# Mutating an antibody Fv against holo-[acyl-carrier-protein] synthase

An arginine set in a glycine-rich stretch was the most distinctive residue of this site on holo-[acyl-carrier-protein] synthase from Bacillales. Around it lay helices bearing both charged and hydrophobic side chains. All structures, and all verdicts on whether binding rose, fell or held, were computed rather than measured.

Target sequence: MIYGIGIDIQEITQFEEILHRQQDRFLRRIFTDQELSYCSRYNSPAQHLAARWAVKEAFLKAAGTGLRGGYRLADLEVSNLPSGKPELILHGQVREDMERAGVNVYISLSHSGDYAAGQVVLWTTVSVSCPCTG

Starting Fv: VH: QVQLQQWGAGLLKPSETLSLTCGVYGESISNSYWSWVRQPPGKRLEWIGEIFNGRPLYYHPSLKSRVTISLDMSKNQFSLNLTSVTAADTAVYFCARTGTFSTLGSDPWGQGTLVTVSS VL: DIQMTQSPSFVSASVGDRVTITCRASQGIDDFLAWYQQKPGKAPKLVIYAADILQSGVPSRFSGSGSGTEFTLTISSLQPEDFATYYCQHYYKGYSFGQGTKLEIK

Predicted structure:
């Protein structure tokens, strides 16, 4: 059953402004080395990074958890399969929490024109059928 | 660009309920986290609570029994209710958006409302 | 709960001066720290987040540093508009503010 759904939309020009003002320390707080390396292959890395940022924000909305200062955005790693399909790999505390809750994560992301978007669906494998009469 | 405007009664008697509203312009209220913060005269800022998508995420422990933060999706507004006020609740009250991660900080803020509770 | 302590509480300085304000957390907060500027009768304005990242629209004379328990805000060359009260604030599994540092013109 669905545990949570989140979506986020980012204006790419606002994200470009952040990238121009900020250096490696901003990027490394949000993105893993693999994410940065993957996006740097494109002529305009900003739209690809903005899409990944949108996925990370969408995840936090889908999880709907309390004080979020304990989750790091770099622990929400967008990775691309050989097919090009994106997936979200969880690390650290967020991974442990989702595993404990029996939650799987599914994502989609895109960018077009001035905007990037990320969507997250959290799915639990916990059965909702009643076991009560064994 | 997101803007916040706030309103509500600024003069209360002890035991009354403080009620403030914050209007959100330029963004759907369901897209971000929203907070109320207060500042007693000459004192530090105090975070009252935070709400996301109709669900309160945080209330300051000393206020938890008296505070309610709620959303009105149809009006794109969120509100603060604080019951049983005393002179200690005299402060400037601010609403704020709190929702930028690893980039977390509060931006923007409402203009502030001075609430005075008469002794 | 995590307590935030600022020093100094008060700074008297002239236009063009360099000013450094320190904030200490009672326990580790990694880099989950913000700095705010507040002028009398106004809402706080975000200056620095994530300890050392400059908010959009904030002049480059502002900078932040630190991690863990000790953080600094530096203004490299004061301008007339910089005289205000400055607050640090953590957002590590909770929210709390320092007591503030009032920066006044000498």
């Amino acid at each position: 059953m669905i545990y949570g759904i989140g979506i986020d939309i980012q204006e790419i020009t606002q994200f470009e402004e952040i990238l121009h003002r900020q250096q490696d320390r901003f990027l490394r707080r949000i993105f893993t080395d693999q994410e940065l390396s993957y996006c740097s292959r494109y002529n305009s890395p900003a739209q690809h990074l903005a899409a990944r940022w949108a996925v990370k924000e969408a995840f936090l909305k889908a999880a709907g958890t309390g004080l979020r200062g304990g989750y790091r955005l770099a622990d929400l790693e967008v990775s691309n399969l050989p097919s090009g399909k994106p997936e979200l790999i969880l690390h650290g505390q967020v991974r442990e929490d989702m595993e404990r809750a029996g939650v799987n994560v599914y994502i989609s992301l895109s960018h077009s024109g001035d905007y990037a978007a990320g969507q997250v669906v959290l799915w639990t494998t916990v059965s909702v059928s009643c076991p009560c009469t064994g | 660009q997101v803007q916040l405007q706030q309103w509500g009664a600024g003069l209360l008697k002890p035991s009354e309920t403080l009620s403030l509203t914050c209007g959100v312009y330029g963004e759907s209220i369901s897209n971000s986290y929203w907070s109320w913060v207060r500042q007693p005269p000459g004192k530090r800022l105090e975070w009252i609570g935070e709400i996301f998508n109709g669900r309160p995420l945080y209330y300051h422990p000393s206020l938890k029994s008296r505070v309610t933060i709620s959303l009105d999706m149809s009006k794109n507004q969120f509100s603060l209710n604080l019951t049983s006020v005393t002179a200690a609740d005299t402060a400037v009250y601010f609403c704020a958006r709190t929702g930028t991660f690893s980039t977390l900080g509060s931006d923007p803020w409402g203009q502030g409302t001075l609430v005075t509770v008469s002794s | 709960d995590i307590q935030m302590t600022q020093s100094p509480s008060f700074v008297s300085a002239s236009v063009g001066d360099r000013v450094t304000i320190t904030c200490r957390a009672s326990q580790g907060i990694d880099d989950f720290l913000a700095w705010y500027q507040q002028k009398p009768g106004k809402a706080p304005k975000l200056v620095i987040y994530a300890a050392d990242i400059l908010q959009s629209g904030v002049p480059s004379r502002f900078s932040g540093s630190g991690s863990g328990t000790e953080f600094t805000l530096t203004i490299s060359s004061l301008q007339p508009e910089d005289f205000a009260t400055y607050y640090c604030q953590h957002y590590y599994k909770g929210y709390s503010f320092g007591q503030g540092t009032k920066l006044e013109i000498k």

Residues were numbered sequentially along each chain, not by an antibody scheme. Each mutant was built on the running best, initially the starting Fv, and compared with it.

Mutant 1. Heavy-chain Y33F with G99L was predicted to render the Fv more potent at binding the target. In CDR-H1, Y33 had only grazed target L60 and K61, whereas F33 lay against target K61, G64, T65 and G66. In CDR-H3, L99 reached target L67, where glycine had made no lasting contact. The pose shifted, bringing heavy-chain F101 onto target I30 and light-chain Y95 onto target R68. Better nonpolar packing probably helped, though neither mutation was tested alone. This became the running best.

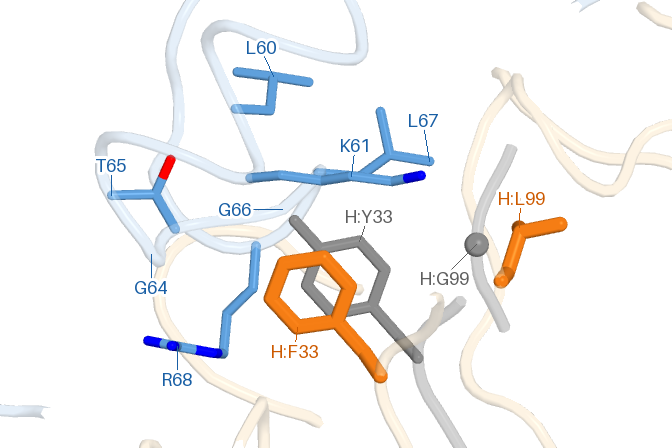
Heavy-chain Y33F and G99L near target K61 and G64 to R68, with old side chains gray, new ones orange and target residues blue. In every panel, a dashed line is a polar contact in that particular model; the text goes by what most predictions agree on, which may be fewer bonds.

Mutant 2. Modeling suggested that, upon heavy-chain N31S and L57W, the Fv lost much of its affinity. N31 in CDR-H1 and L57 in CDR-H2 had made backbone hydrogen bonds to target K61 and R68, respectively. The mutant could not be placed reliably, so its contacts offered no explanation.

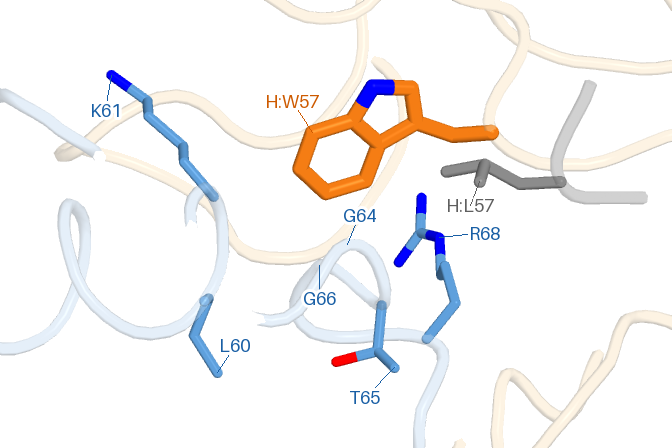
Heavy-chain L57W near target G64, T65, G66 and R68.

Mutant 3. Swapped into the running best, light-chain I53F boosted predicted binding. This CDR-L2 isoleucine had rested on target F26, and phenylalanine covered R29 as well. A broad ring plausibly suited an aromatic neighbor and the flat face of an arginine. The mutation was carried forward.

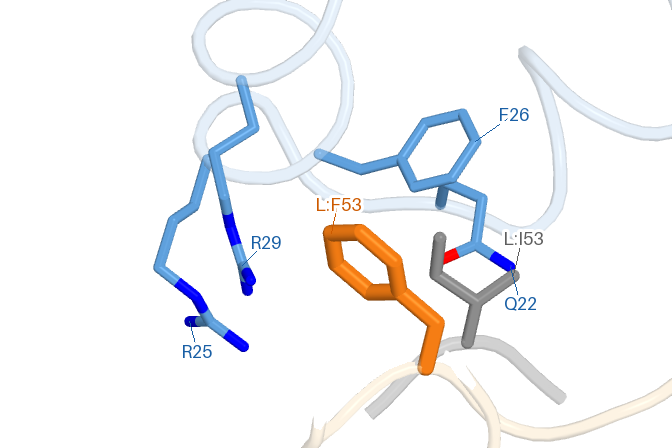
Light-chain I53F beside target F26 and R29.

Mutant 4. Heavy-chain L99V with light-chain Y91D rendered the Fv far less potent in the prediction. Both original CDR3 residues had leaned on target L67, and no dependable complex emerged without them. Shortening one and charging the other may have spoiled this hydrophobic contact.

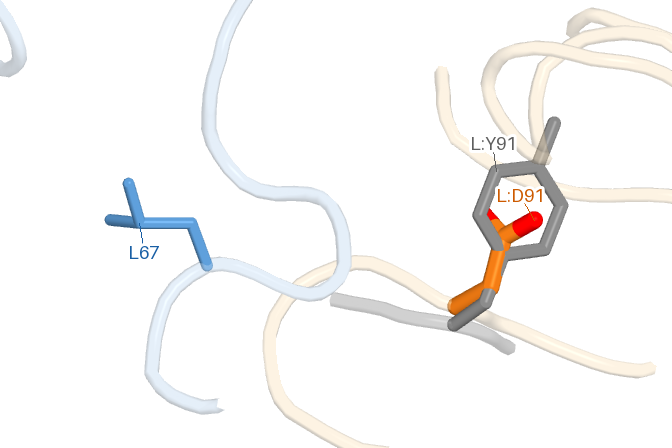
Light-chain Y91D beside target L67.

Mutant 5. Modeling suggested that, upon heavy-chain N31S alone, the Fv roughly retained its affinity. Serine kept the hydrogen bond to target K61, as expected of a backbone contact. This pointed to the bulky L57W as the likelier problem in mutant 2. The running best stayed unchanged.

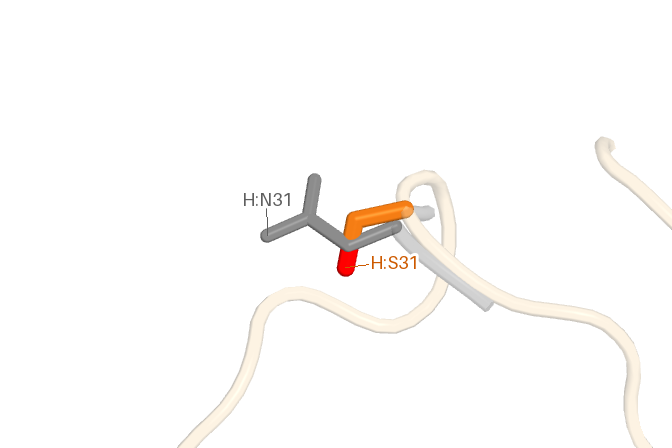
Heavy-chain N31S, with no target residue close enough to draw.

Mutant 6. Introduced into the running best, heavy-chain S106N did not appreciably alter predicted binding. Neither residue at this CDR-H3 position engaged the target steadily, and the mutation was set aside.

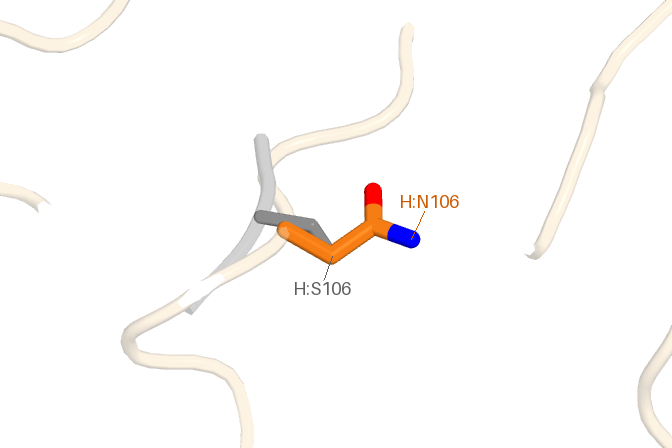
Heavy-chain S106N, with no target residue within drawing range.

Mutant 7. Heavy-chain T100I with light-chain F53A was predicted to make the Fv less potent. In CDR-H3, I100 met target L60, where threonine had only brushed E57 and L67. A53 kept target F26 but lost R29, while light-chain Y49 settled against F26. Removing the ring probably cost more than the new contacts returned, although T100I may also have contributed.

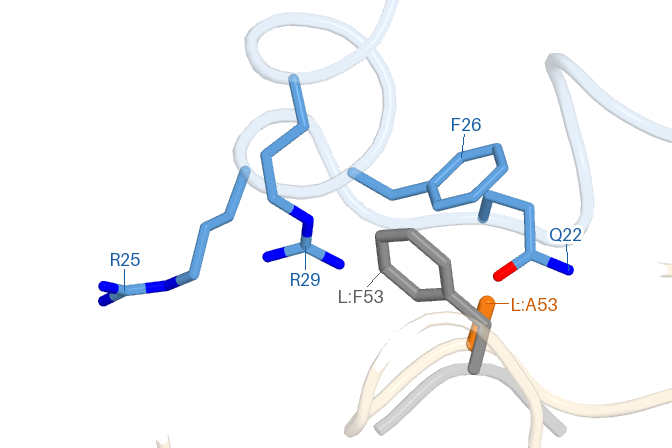
Light-chain F53A near target F26 and R29.

Mutant 8. Upon heavy-chain E50W and light-chain Y49F, F53Q and Y95W, the modeled affinity fell sharply. Heavy-chain E50 in CDR-H2 had formed a salt bridge with target R68, against which Y95 in CDR-L3 also lay. F53 had covered target F26 and R29, and framework Y49 had skimmed F26. No trustworthy pose remained. Losing the arginine's charge partner was one plausible cause among several.

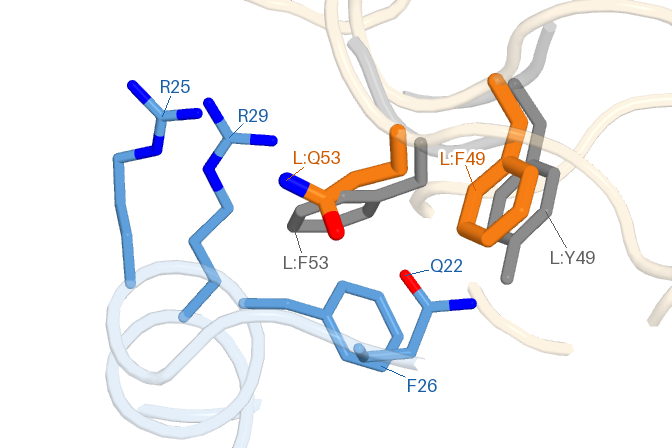
Light-chain F53Q and Y49F near target R25, F26 and R29.

Mutant 9. Placed in the running best, heavy-chain F52D and light-chain F32N, F53W and Y95E severely impaired predicted binding. Heavy-chain F52 in CDR-H2 had lain against target K61, light-chain F32 in CDR-L1 against G70 and Y71, F53 against F26 and R29, and Y95 against R68. The mutant's placement was uncertain. Acids beside basic residues apparently could not make up for the altered aromatic surfaces.

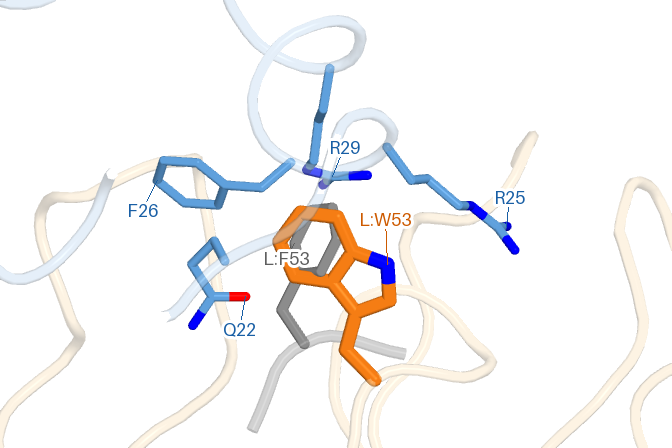
Light-chain F53W near target F26 and R29.

Mutant 10. Heavy-chain F33M with light-chain F32L was predicted to render the Fv far less potent. M33 gave up target K61 and G64 to G66, and merely grazed R68. L32 moved from target G70 and Y71 to L67. As the pose shifted, heavy-chain F101 traded target L73 for L60, K61 and G66, while heavy-chain N31 and Y58 lost K61 and R68, respectively. Flat rings probably fitted the exposed glycine backbone better than aliphatic chains did.

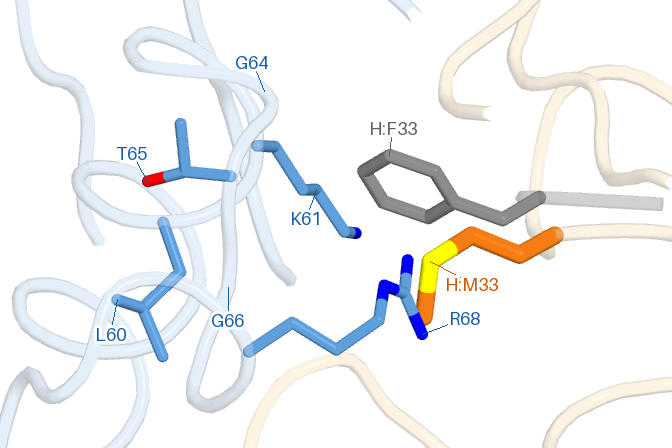
Heavy-chain F33M near target K61 and G64 to R68.

Mutant 11. Modeling suggested that, upon heavy-chain I29V, T100S, S106N and D107H, the Fv gained affinity. S100 brushed target E57 and L67 just as threonine had. Position 29 in CDR-H1 and positions 106 and 107 in CDR-H3 had no stable target contact before or after. The contacts therefore did not explain the gain, and all four mutations entered the running best together.

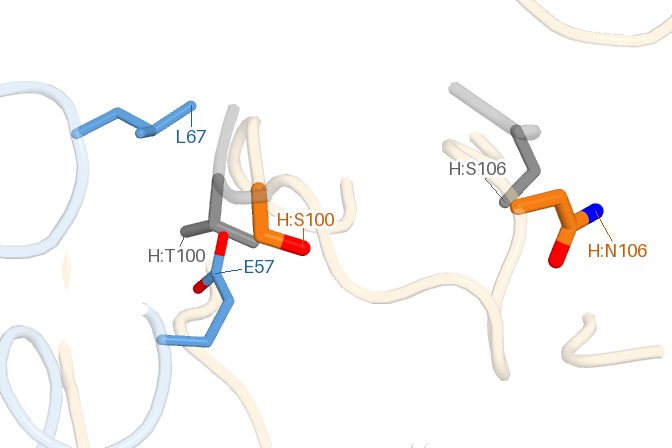
Heavy-chain T100S and S106N, with target E57 and L67.

Mutant 12. Swapped into the running best, heavy-chain N31Y and light-chain D31E, D52E and Y95D weakened predicted binding. Y31 kept the backbone bond to target K61 and added hydrogen bonds to D8 and the I9 backbone. E31 in CDR-L1 preserved the salt bridge to target R29, E52 in CDR-L2 preserved those to R25 and R29, and both now rested against R29. D95 stayed on target R68 and added a salt bridge. These richer contacts did not account for the loss, though the cost of stripping water from polar groups might have.

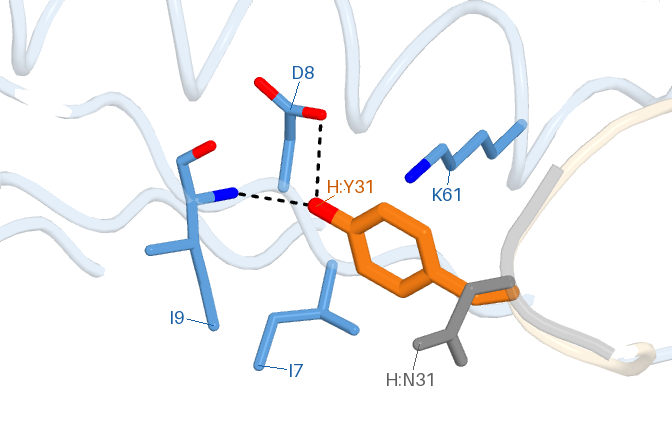
Heavy-chain N31Y near target D8, I9 and K61.

Mutant 13. Heavy-chain Y58W with light-chain F32I left the Fv less potent in the prediction. W58 in CDR-H2 lay against target R68 as tyrosine had. F32, which by then spanned target L67 and G70, gave way to an isoleucine that reached only G70. Heavy-chain S102 gained a backbone hydrogen bond to target Q10, but light-chain D30 lost its salt bridge to target R72. A poorer CDR-L1 fit was a plausible cause.

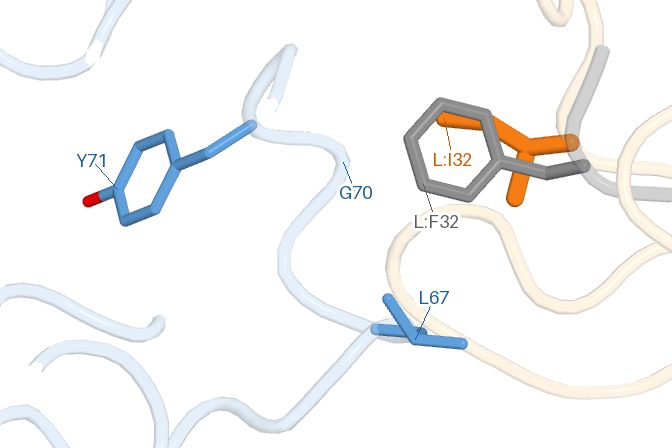
Light-chain F32I near target L67, G70 and Y71.

Mutant 14. Modeling suggested that, upon heavy-chain F33L and S102G and light-chain D52N and Y91Q, the Fv lost much of its affinity. L33 kept target K61 but lost G66, and G102 dropped faint contacts with target D8, Q10 and E57. N52 replaced the salt bridges to target R25 and R29 with a hydrogen bond to R25. Q91 kept target L67 but lost R68, and light-chain A50 lost its backbone bond to target R29. These losses probably added up.

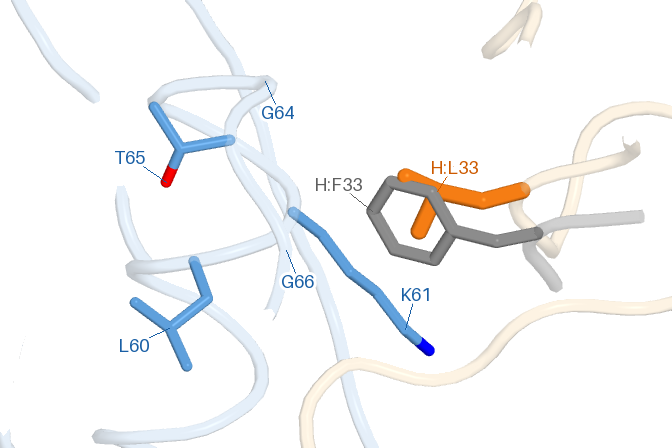
Heavy-chain F33L near target K61 and G66.

Mutant 15. Added to the running best, heavy-chain P56L and light-chain F32M, F53I and Y95N impaired predicted binding. Position 56 in CDR-H2 made no lasting contact either way. M32 kept target G70 but exchanged L67 for R72, and N95 remained against target R68. F53 had come to cover target I18, Q22 and F26, whereas isoleucine reached only F26, consistent with the ring's advantage in mutant 3.

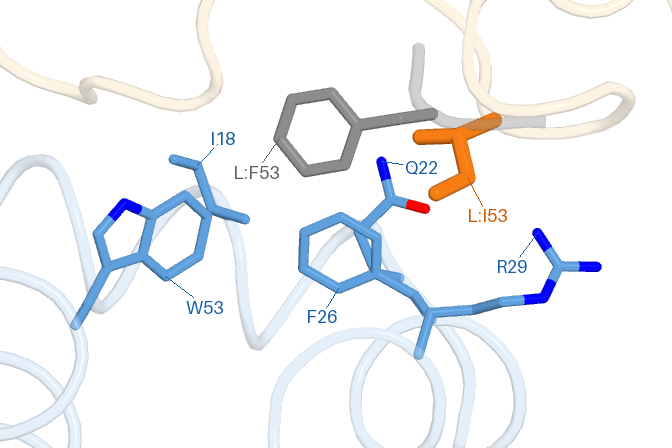
Light-chain F53I near target I18, Q22 and F26.

Mutant 16. Light-chain Y91D alone was predicted to render the Fv far less potent. Tyrosine had lain against target L67 and R68, and the aspartate mutant had no reliable pose. A short, charged side chain presumably could not replace a ring beside the leucine, even with an arginine nearby. This mutation could have sufficed to explain mutant 4.

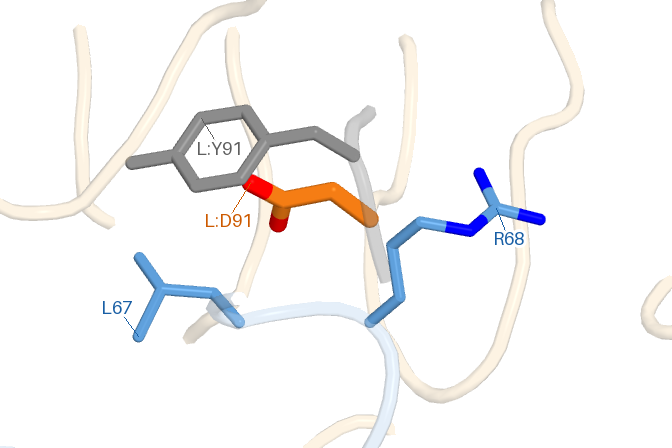
Light-chain Y91D beside target L67 and R68.

Mutant 17. Modeling suggested that, upon light-chain F32Y, the Fv lost affinity. Tyrosine stayed on target G70 and hydrogen-bonded to the backbone of G70 and Y71, but lost L67. Satisfying the hydroxyl may have drawn the ring away from the leucine. No replacement tried here was seen to cover both L67 and G70.

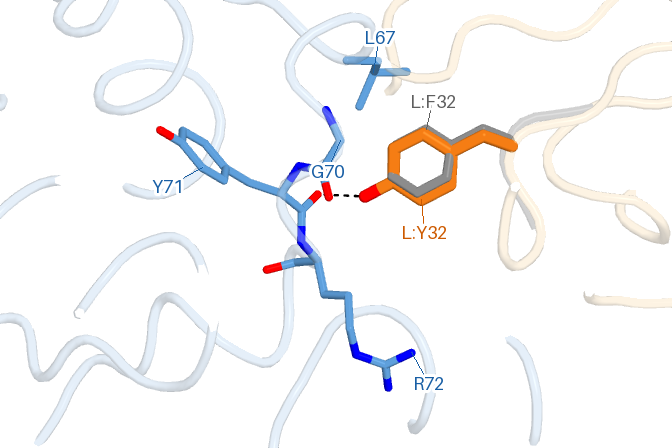
Light-chain F32Y near target L67, G70 and Y71.

The overall best was mutant 11, carrying heavy-chain I29V, Y33F, G99L, T100S, S106N and D107H and light-chain I53F. It was predicted to bind far better than the starting Fv, with a confidently modeled interface.

Final Fv: VH: QVQLQQWGAGLLKPSETLSLTCGVYGESVSNSFWSWVRQPPGKRLEWIGEIFNGRPLYYHPSLKSRVTISLDMSKNQFSLNLTSVTAADTAVYFCARTLSFSTLGNHPWGQGTLVTVSS VL: DIQMTQSPSFVSASVGDRVTITCRASQGIDDFLAWYQQKPGKAPKLVIYAADFLQSGVPSRFSGSGSGTEFTLTISSLQPEDFATYYCQHYYKGYSFGQGTKLEIK

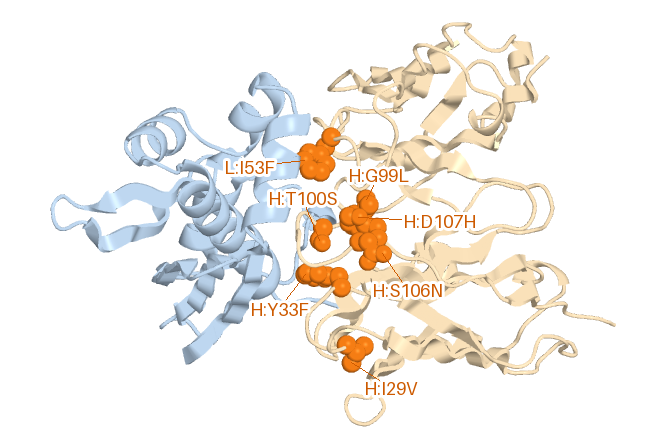
The final complex, with the target pale blue, the Fv pale orange and side chains that differ from the start as orange spheres.

The predictions favored aromatic rings over this target's hydrophobic side chains and glycine-rich stretch. Single mutations supported phenylalanine at light-chain 53 against target F26, phenylalanine at light-chain 32 across L67 and G70, and tyrosine at light-chain 91 against L67 and R68. Combined mutations supported phenylalanine at heavy-chain 33 over target K61 and G66. Heavy-chain F101, never mutated, nestled among target F26, I30, W53, E57, L67 and L73.

The favored design also paired target arginines with acids: heavy-chain E50 with R68, light-chain D30 with R72, light-chain D31 with R29, and light-chain D52 with R25 and R29. Heavy-chain 31 and 106 tolerated the small polar exchanges tried. The predictions argued against charge beside target L67, against shrinking the interface rings, and probably against tryptophan at heavy-chain 57. Extra hydrogen bonds or salt bridges were no guarantee of better predicted binding, particularly when they came at the expense of a well-seated ring.